Interviewer: A phenylalanine in a loop marks this site on the target, tRNA (cytidine(34)-2'-O)-methyltransferase from Alphaproteobacteria.

The target sequence is: MRLAVYQPDIPQNLGSMIRLAACFGVKMDIIGPCGFPFSKAVLKRTAMDYLDVAKIDHHSSYDFFRTNIPSSSRLVLLTVQASVSIWDYKFKPNDTIVVGRESVGVPDLIRKEIKDQIRIPMVPSVRCLNVANAASIALAEATRQIGM

The starting 64-residue minibinder is: QKYNFRVADVIEQVKDLFPTLEEQKKYVVEYVKLKAPQIYEEVARRLEEVKSLEEIAEVLRELQ

This is the structural model for those sequences.
């Protein structure tokens, strides 16, 4: 199980997701560019102690990320635009859960490329969840199904 | 600056994160696409021939 973060644009959310991945023993992919000034030094301050245990791969682009993922890994996009409820979806151990940018998600080209898409059911007419909270819910459900 | 980014900021990011010029070029093109979409195709074209991170910086300064 992996968590891929597309072009993170809010440092606090990225830091929360690094902590999440470390606590769940899940490998993380950061798909560049970041929407804020980003470096190994910034990452160290943001993630602190969790950076020592987190397994993070940096990708310069989505295309580079796609080229580098194992063929056995299925991409699963977490998006409010999906019709499939996360509660009805069957996760696999080699799945990579993809989360988008806080404000705008992923580009339409990328969304249309990823076959497996899931949403977290919410009451009607509400705004989206914070991306780090959404990632936490999705990873918890996937872990409940398949284990750590 | 004419566009919503600083050349020094993007150069520092790629120098720190990516060891290969190919990865650095891809990051820079995507960064420009995000921050200054009106020039990213020209940046991509210019970066095809560059041989170093310093040459990437020169292209960005010229187009900014």
């Amino acid at each position: 199980m992996r968590l891929a973060v597309y072009q993170p644009d809010i440092p606090q959310n990225l830091g929360s997701m690094i902590r999440l991945a470390a606590c769940f023993g899940v490998k993380m992919d950061i798909i560049g560019p970041c929407g804020f000034p980003f470096s190994k030094a910034v990452l160290k301050r943001t993630a602190m102690d969790y950076l020592d245990v987190a397994k993070i791969d940096h990708h310069s682009s989505y295309d580079f990320f796609r080229t580098n993922i194992p063929s056995s890994s299925r991409l699963v996009l977490l998006t409010v635009q999906a019709s499939v409820s996360i509660w009805d979806y069957k996760f696999k151990p080699n799945d990579t859960i993809v989360v988008g940018r806080e404000s705008v998600g992923v580009p339409d080209l990328i969304r249309k490329e990823i076959k497996d898409q899931i949403r977290i059911p919410m009451v009607p007419s509400v705004r989206c969840l914070n991306v780090a909270n959404a990632a936490s819910i999705a990873l918890a459900e996937a872990t409940r199904q398949i284990g750590m | 600056q004419k566009y919503n980014f600083r050349v020094a900021d993007v150069i520092e990011q790629v120098k720190d994160l990516f060891p290969t010029l190919e990865e650095q070029k891809k990051y820079v093109v995507e960064y420009v696409k995000l921050k200054a979409p009106q020039i990213y195709e020209e940046v991509a074209r210019r970066l095809e021939e560059v041989k170093s991170l310093e040459e990437i910086a020169e292209v960005l300064r010229e187009l900014q």

How do they meet?

Designer: Every structure and binding outcome here is predicted, and none is measured. That phenylalanine, target Phe38, touches binder Gln13 and Leu17 in helix 1. The binder's following loop lies against the target's His58 strand, and helix 2 reaches target Pro33 and Phe64.

Interviewer: With that as the baseline, what does mutating the binder with D16E+L34E do?

Designer: Predicted affinity is far lower. Binder Asp16 hydrogen-bonds to the backbone of target Lys40, while binder Leu34 grazes target Pro33. The candidate has no reliable pose, so neither mutation can be singled out.

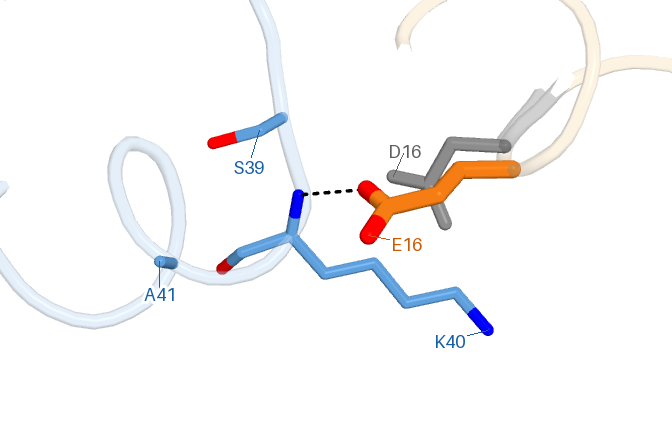
D16E near target Ser39, Lys40 and Ala41, with the old side chain gray, the new orange and the target blue. Here and below, any dashes link polar atoms that lie close in one sampled model; some don't hold up in repeat predictions, and the text doesn't count them.

Interviewer: And L17F+P19K?

Designer: It scores above the baseline and replaces it. Binder Phe17 keeps leucine's contacts with target Phe38 and His58 and adds Ser39, Lys40 and Leu43. Binder Glu12 also reaches target Ser39. The larger ring probably fills this surface better, though the loop mutation P19K could contribute without any lasting contact.

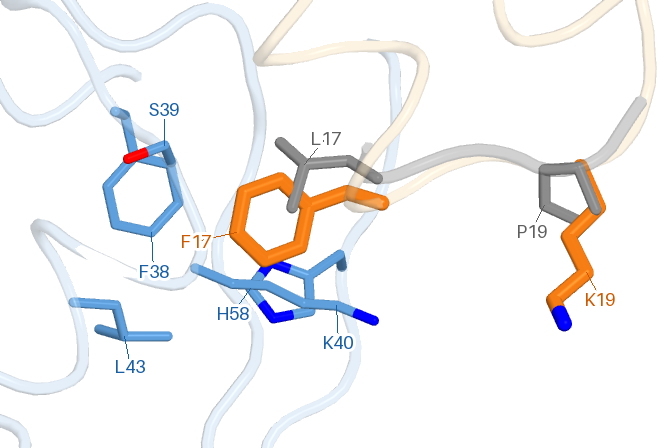
L17F+P19K with target Phe38, Ser39, Lys40, Leu43 and His58.

Interviewer: What about Q13Y+D16K+F18P+Y31F?

Designer: It is much less likely to bind, by the model, and finds no convincing pose. Binder Lys16 would bring positive charge toward target Lys40, and proline removes the ring lying against target His58, His59 and Ser60. Either could hurt, as could the changes facing target Phe38 and Pro33.

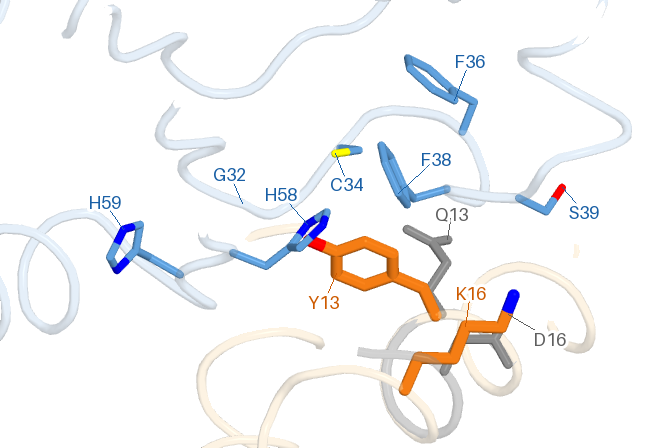
Q13Y+D16K with target residues including Phe38, Ser39 and His58.

Interviewer: How does F17I+E23L fare?

Designer: It scores far below the baseline. Binder Ile17 touches only target Phe38 and His58, and binder Leu23, in helix 2, loses glutamate's contact with target Phe64. The hydrogen bond from binder Asp16 disappears too, suggesting that both helices sit less snugly.

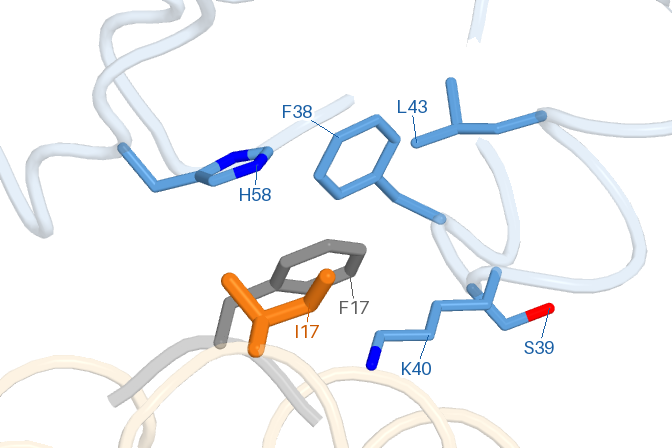
F17I beside target Phe38, Lys40, Leu43 and His58.

Interviewer: What happens with D9T+F18L?

Designer: The pair is predicted to be strongly deleterious. It alters binder Asp9, which touches target Pro37, and removes the Phe18 ring from the binder's loop. Without a dependable pose, the cause stays open.

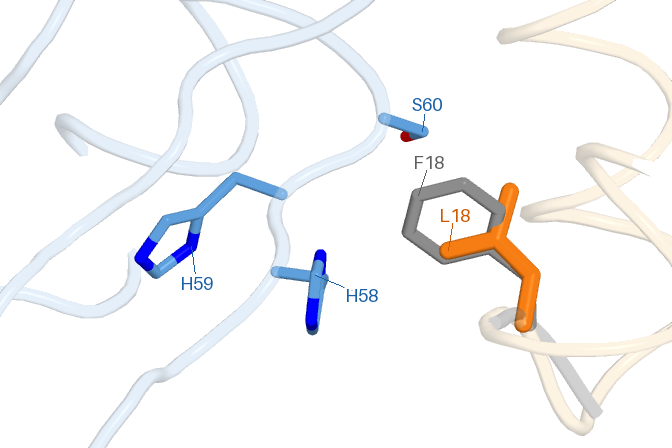
F18L beside target His58, His59 and Ser60.

Interviewer: And K26E+E30Q?

Designer: Predicted affinity is higher, making this the baseline. In helix 2, binder Glu26 gives up lysine's salt bridge to target Asp63, but hydrogen-bonds to target Ser61 and adds contact with Ser60. Binder Gln30 stays against target Pro33. The new bond may offset having two acids close together, or removing the charge at position 30 may help.

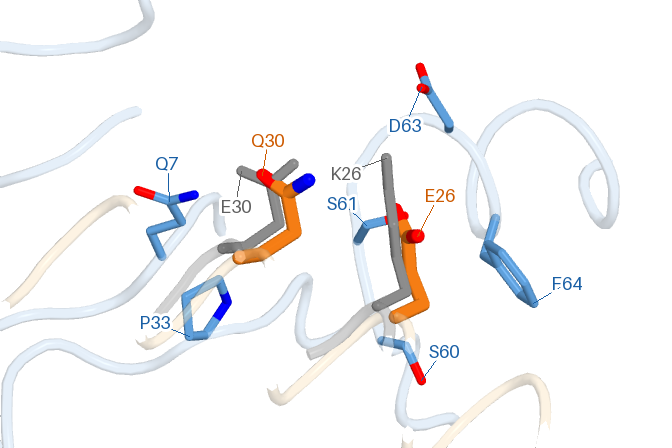
K26E+E30Q with target Pro33, Ser60, Ser61, Asp63 and Phe64.

Interviewer: What does F18R+E22D give?

Designer: It is expected to be a much weaker binder. Binder Arg18 hydrogen-bonds to target Ser60 and the His59 backbone, but the ring's packing is gone, and the shorter binder Asp22 hardly reaches target Phe64. The new polar bonds apparently cannot make up for the lost packing.

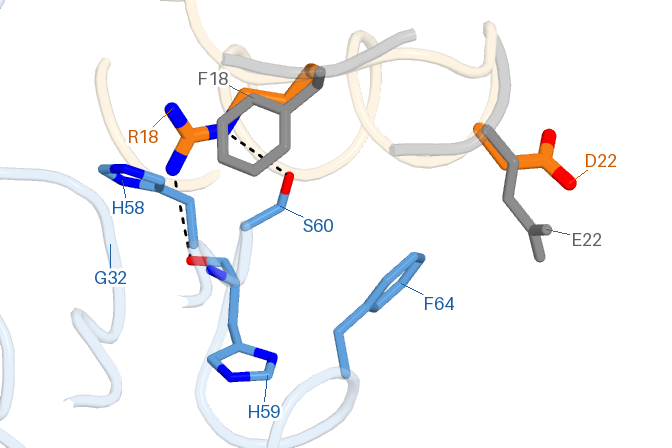
F18R+E22D with target His58, His59, Ser60 and Phe64.

Interviewer: How about E23V+Y27T?

Designer: Predicted affinity is much lower, with no settled pose. Binder Glu23 normally meets target Ser60 and Phe64. Binder Tyr27 covers target Gly32, Pro33 and Ser60 and hydrogen-bonds to the Cys34 backbone. Short, beta-branched replacements probably lack that reach and suit a helix less well.

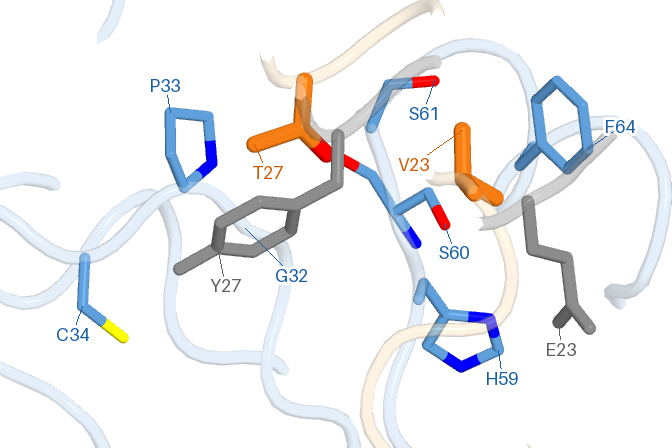
E23V+Y27T laid onto the baseline pose, near target Pro33, Cys34, Ser60 and Phe64.

Interviewer: And F18W+E23K?

Designer: This candidate scores far below the baseline and cannot be placed reliably. Tryptophan may be too bulky against the target's His58 strand, but the charge reversal beside target Phe64 could also be responsible.

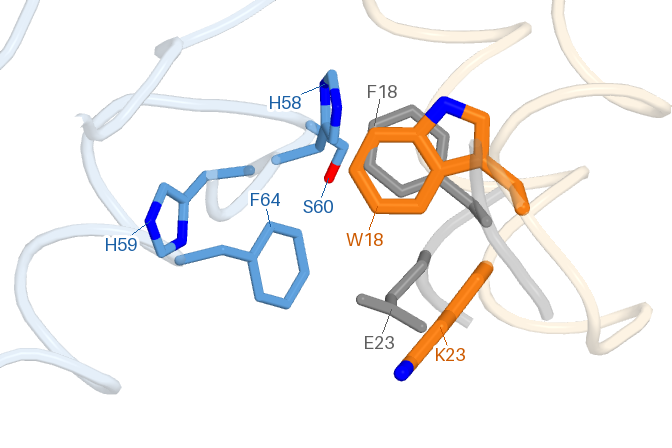
F18W+E23K with target His58, His59, Ser60 and Phe64.

Interviewer: What comes of Q13K+D16E+Y27T+Y31V?

Designer: By the model, it is far less likely to bind. Both binder tyrosines against target Pro33 are removed, a plausible cost. However, the residues facing target Phe38 and Lys40 change too, and no clear pose emerges.

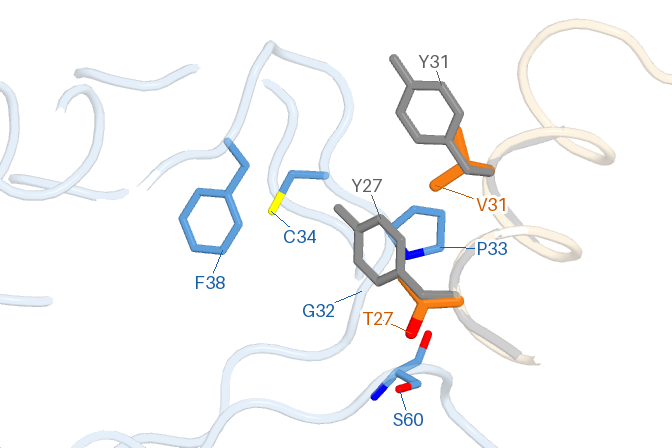
Y27T+Y31V laid onto the baseline pose, near target Gly32, Pro33 and Cys34.

Interviewer: Where does F18R+Y31Q land?

Designer: It scores far below the baseline, with its placement uncertain. Flexible polar side chains replace the rings against target His58 and Pro33, presumably sacrificing packing at both patches.

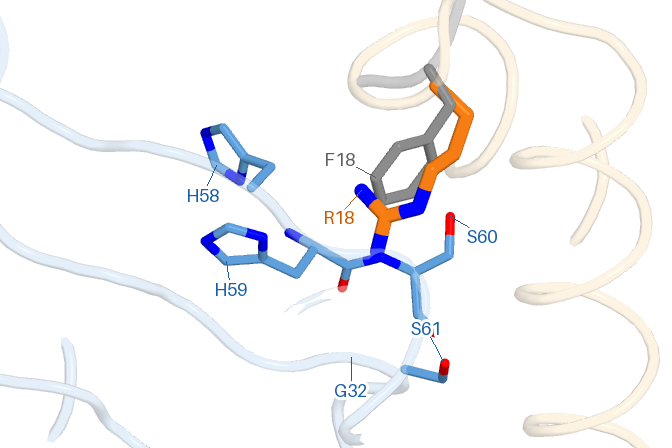
F18R laid onto the baseline pose, near target His58, His59 and Ser60.

Interviewer: And F18L+K35S?

Designer: That is predicted to be highly deleterious. Binder Leu18 keeps target Ser60 but loses His58 and His59, while binder Ser35 gives up only a glancing contact with target Gly35. This suggests that hydrophobicity alone is not enough at position 18.

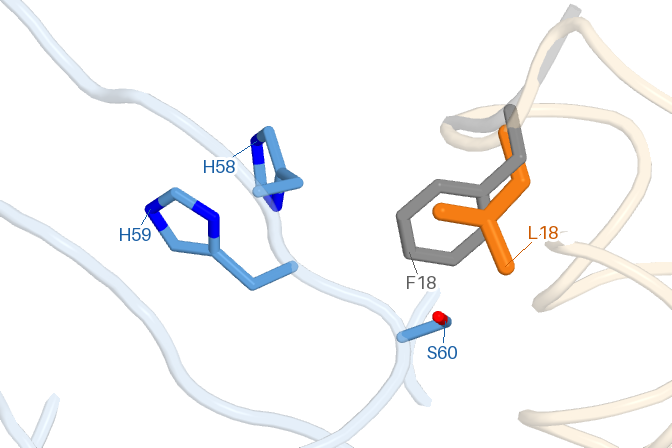
F18L with target His58, His59 and Ser60.

Interviewer: What about Q13E+Y27V?

Designer: It is expected to be a far weaker binder, and has no trustworthy pose. Valine probably cannot cover target Gly32, Pro33 and Ser60 as tyrosine does, although the new acid beside target Phe38 is not tested separately.

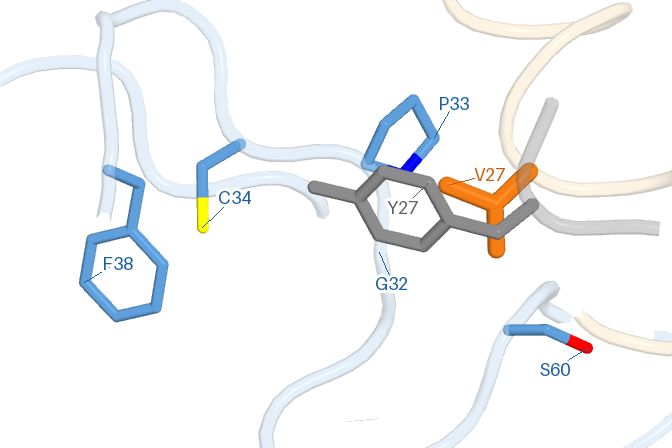
Y27V beside target Gly32, Pro33, Cys34 and Ser60.

Interviewer: How does Q13E+V14A+D16E+E62S compare?

Designer: It scores above the baseline and is carried forward. Binder Glu13 stays against target Phe38 and gains a hydrogen bond to its backbone, while binder Glu16 keeps the bond to target Lys40 and touches Ser39. Carboxylates accept hydrogen bonds from backbone amides, which may explain the fit. Binder positions 14 and 62 make no lasting contact before or after. Elsewhere, binder Glu12 leaves target Ser39, and binder Tyr27 loses its hydrogen bond.

Since Q13E and D16E are tolerated here, the earlier candidates carrying them probably suffer from their other mutations.

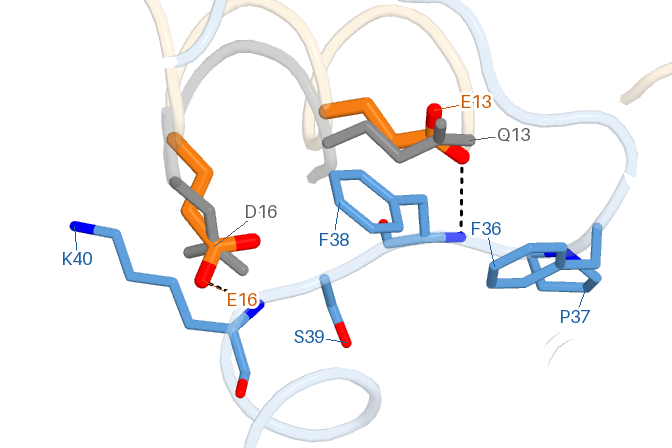
Q13E+D16E with target Pro37, Phe38, Ser39 and Lys40.

Interviewer: And F17Y+F18V+E22Y+L34A?

Designer: Predicted affinity is far lower, and the pose is unresolved. Both interface phenylalanines change, as do binder Leu34, now against target Pro33, and binder Glu22, now only brushing target Phe64. Lost packing is a likely cause, but no single mutation can be blamed.

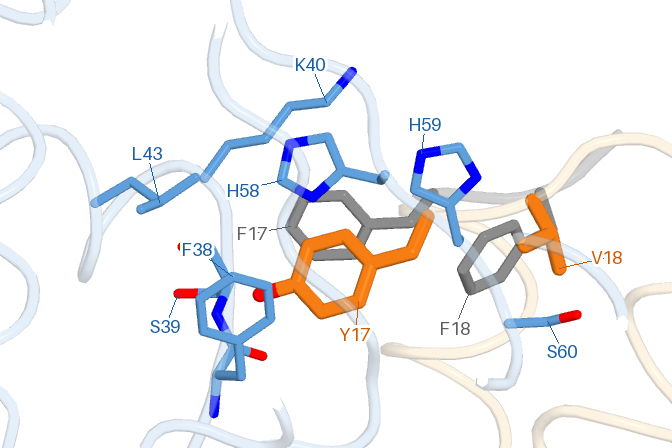
F17Y+F18V laid onto the baseline pose, near target Phe38, Lys40, His58 and Ser60.

Interviewer: What does F17W+E22D+Q30F+K35P do?

Designer: It is much less likely to bind, by the model. Tryptophan may crowd target Phe38, phenylalanine may fit poorly between target Pro33 and Ser61, and proline may disrupt the binder's helix 2. No credible pose is available to distinguish these.

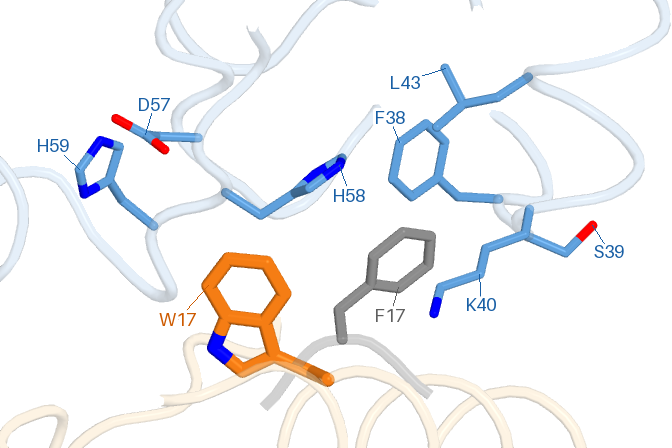
F17W laid onto the baseline pose, near target Phe38, Lys40, Leu43 and His58.

Interviewer: Which design comes out best overall?

Designer: The one combining L17F+P19K, K26E+E30Q and Q13E+V14A+D16E+E62S. It scores far above the start, and its interface is predicted with confidence.

Its sequence is: QKYNFRVADVIEEAKEFFKTLEEQKEYVVQYVKLKAPQIYEEVARRLEEVKSLEEIAEVLRSLQ

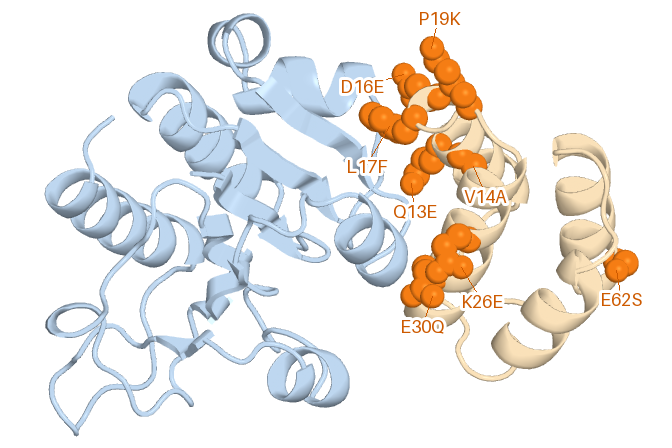
The final complex, with the target pale blue, the binder pale orange and side chains that differ from the start as orange spheres.

Interviewer: So what does this target want from a binder?

Designer: The predictions favor an aromatic core: binder Phe17 between target Phe38 and His58, binder Phe18 along target His58 to Ser60, and binder Tyr27 and Tyr31 against target Pro33, supported by binder Gln30 and Leu34. Around it they favor hydrogen-bond acceptors, with binder Glu13 and Glu16 meeting the backbone of target Phe38 and Lys40, and binder Glu26 meeting target Ser61. Binder Glu23 adds contact with target Phe64.

They disfavor shrinking those rings, enlarging either phenylalanine to tryptophan, or trading ring packing for polar bonds. Every candidate changes several residues, so each of these preferences remains an inference.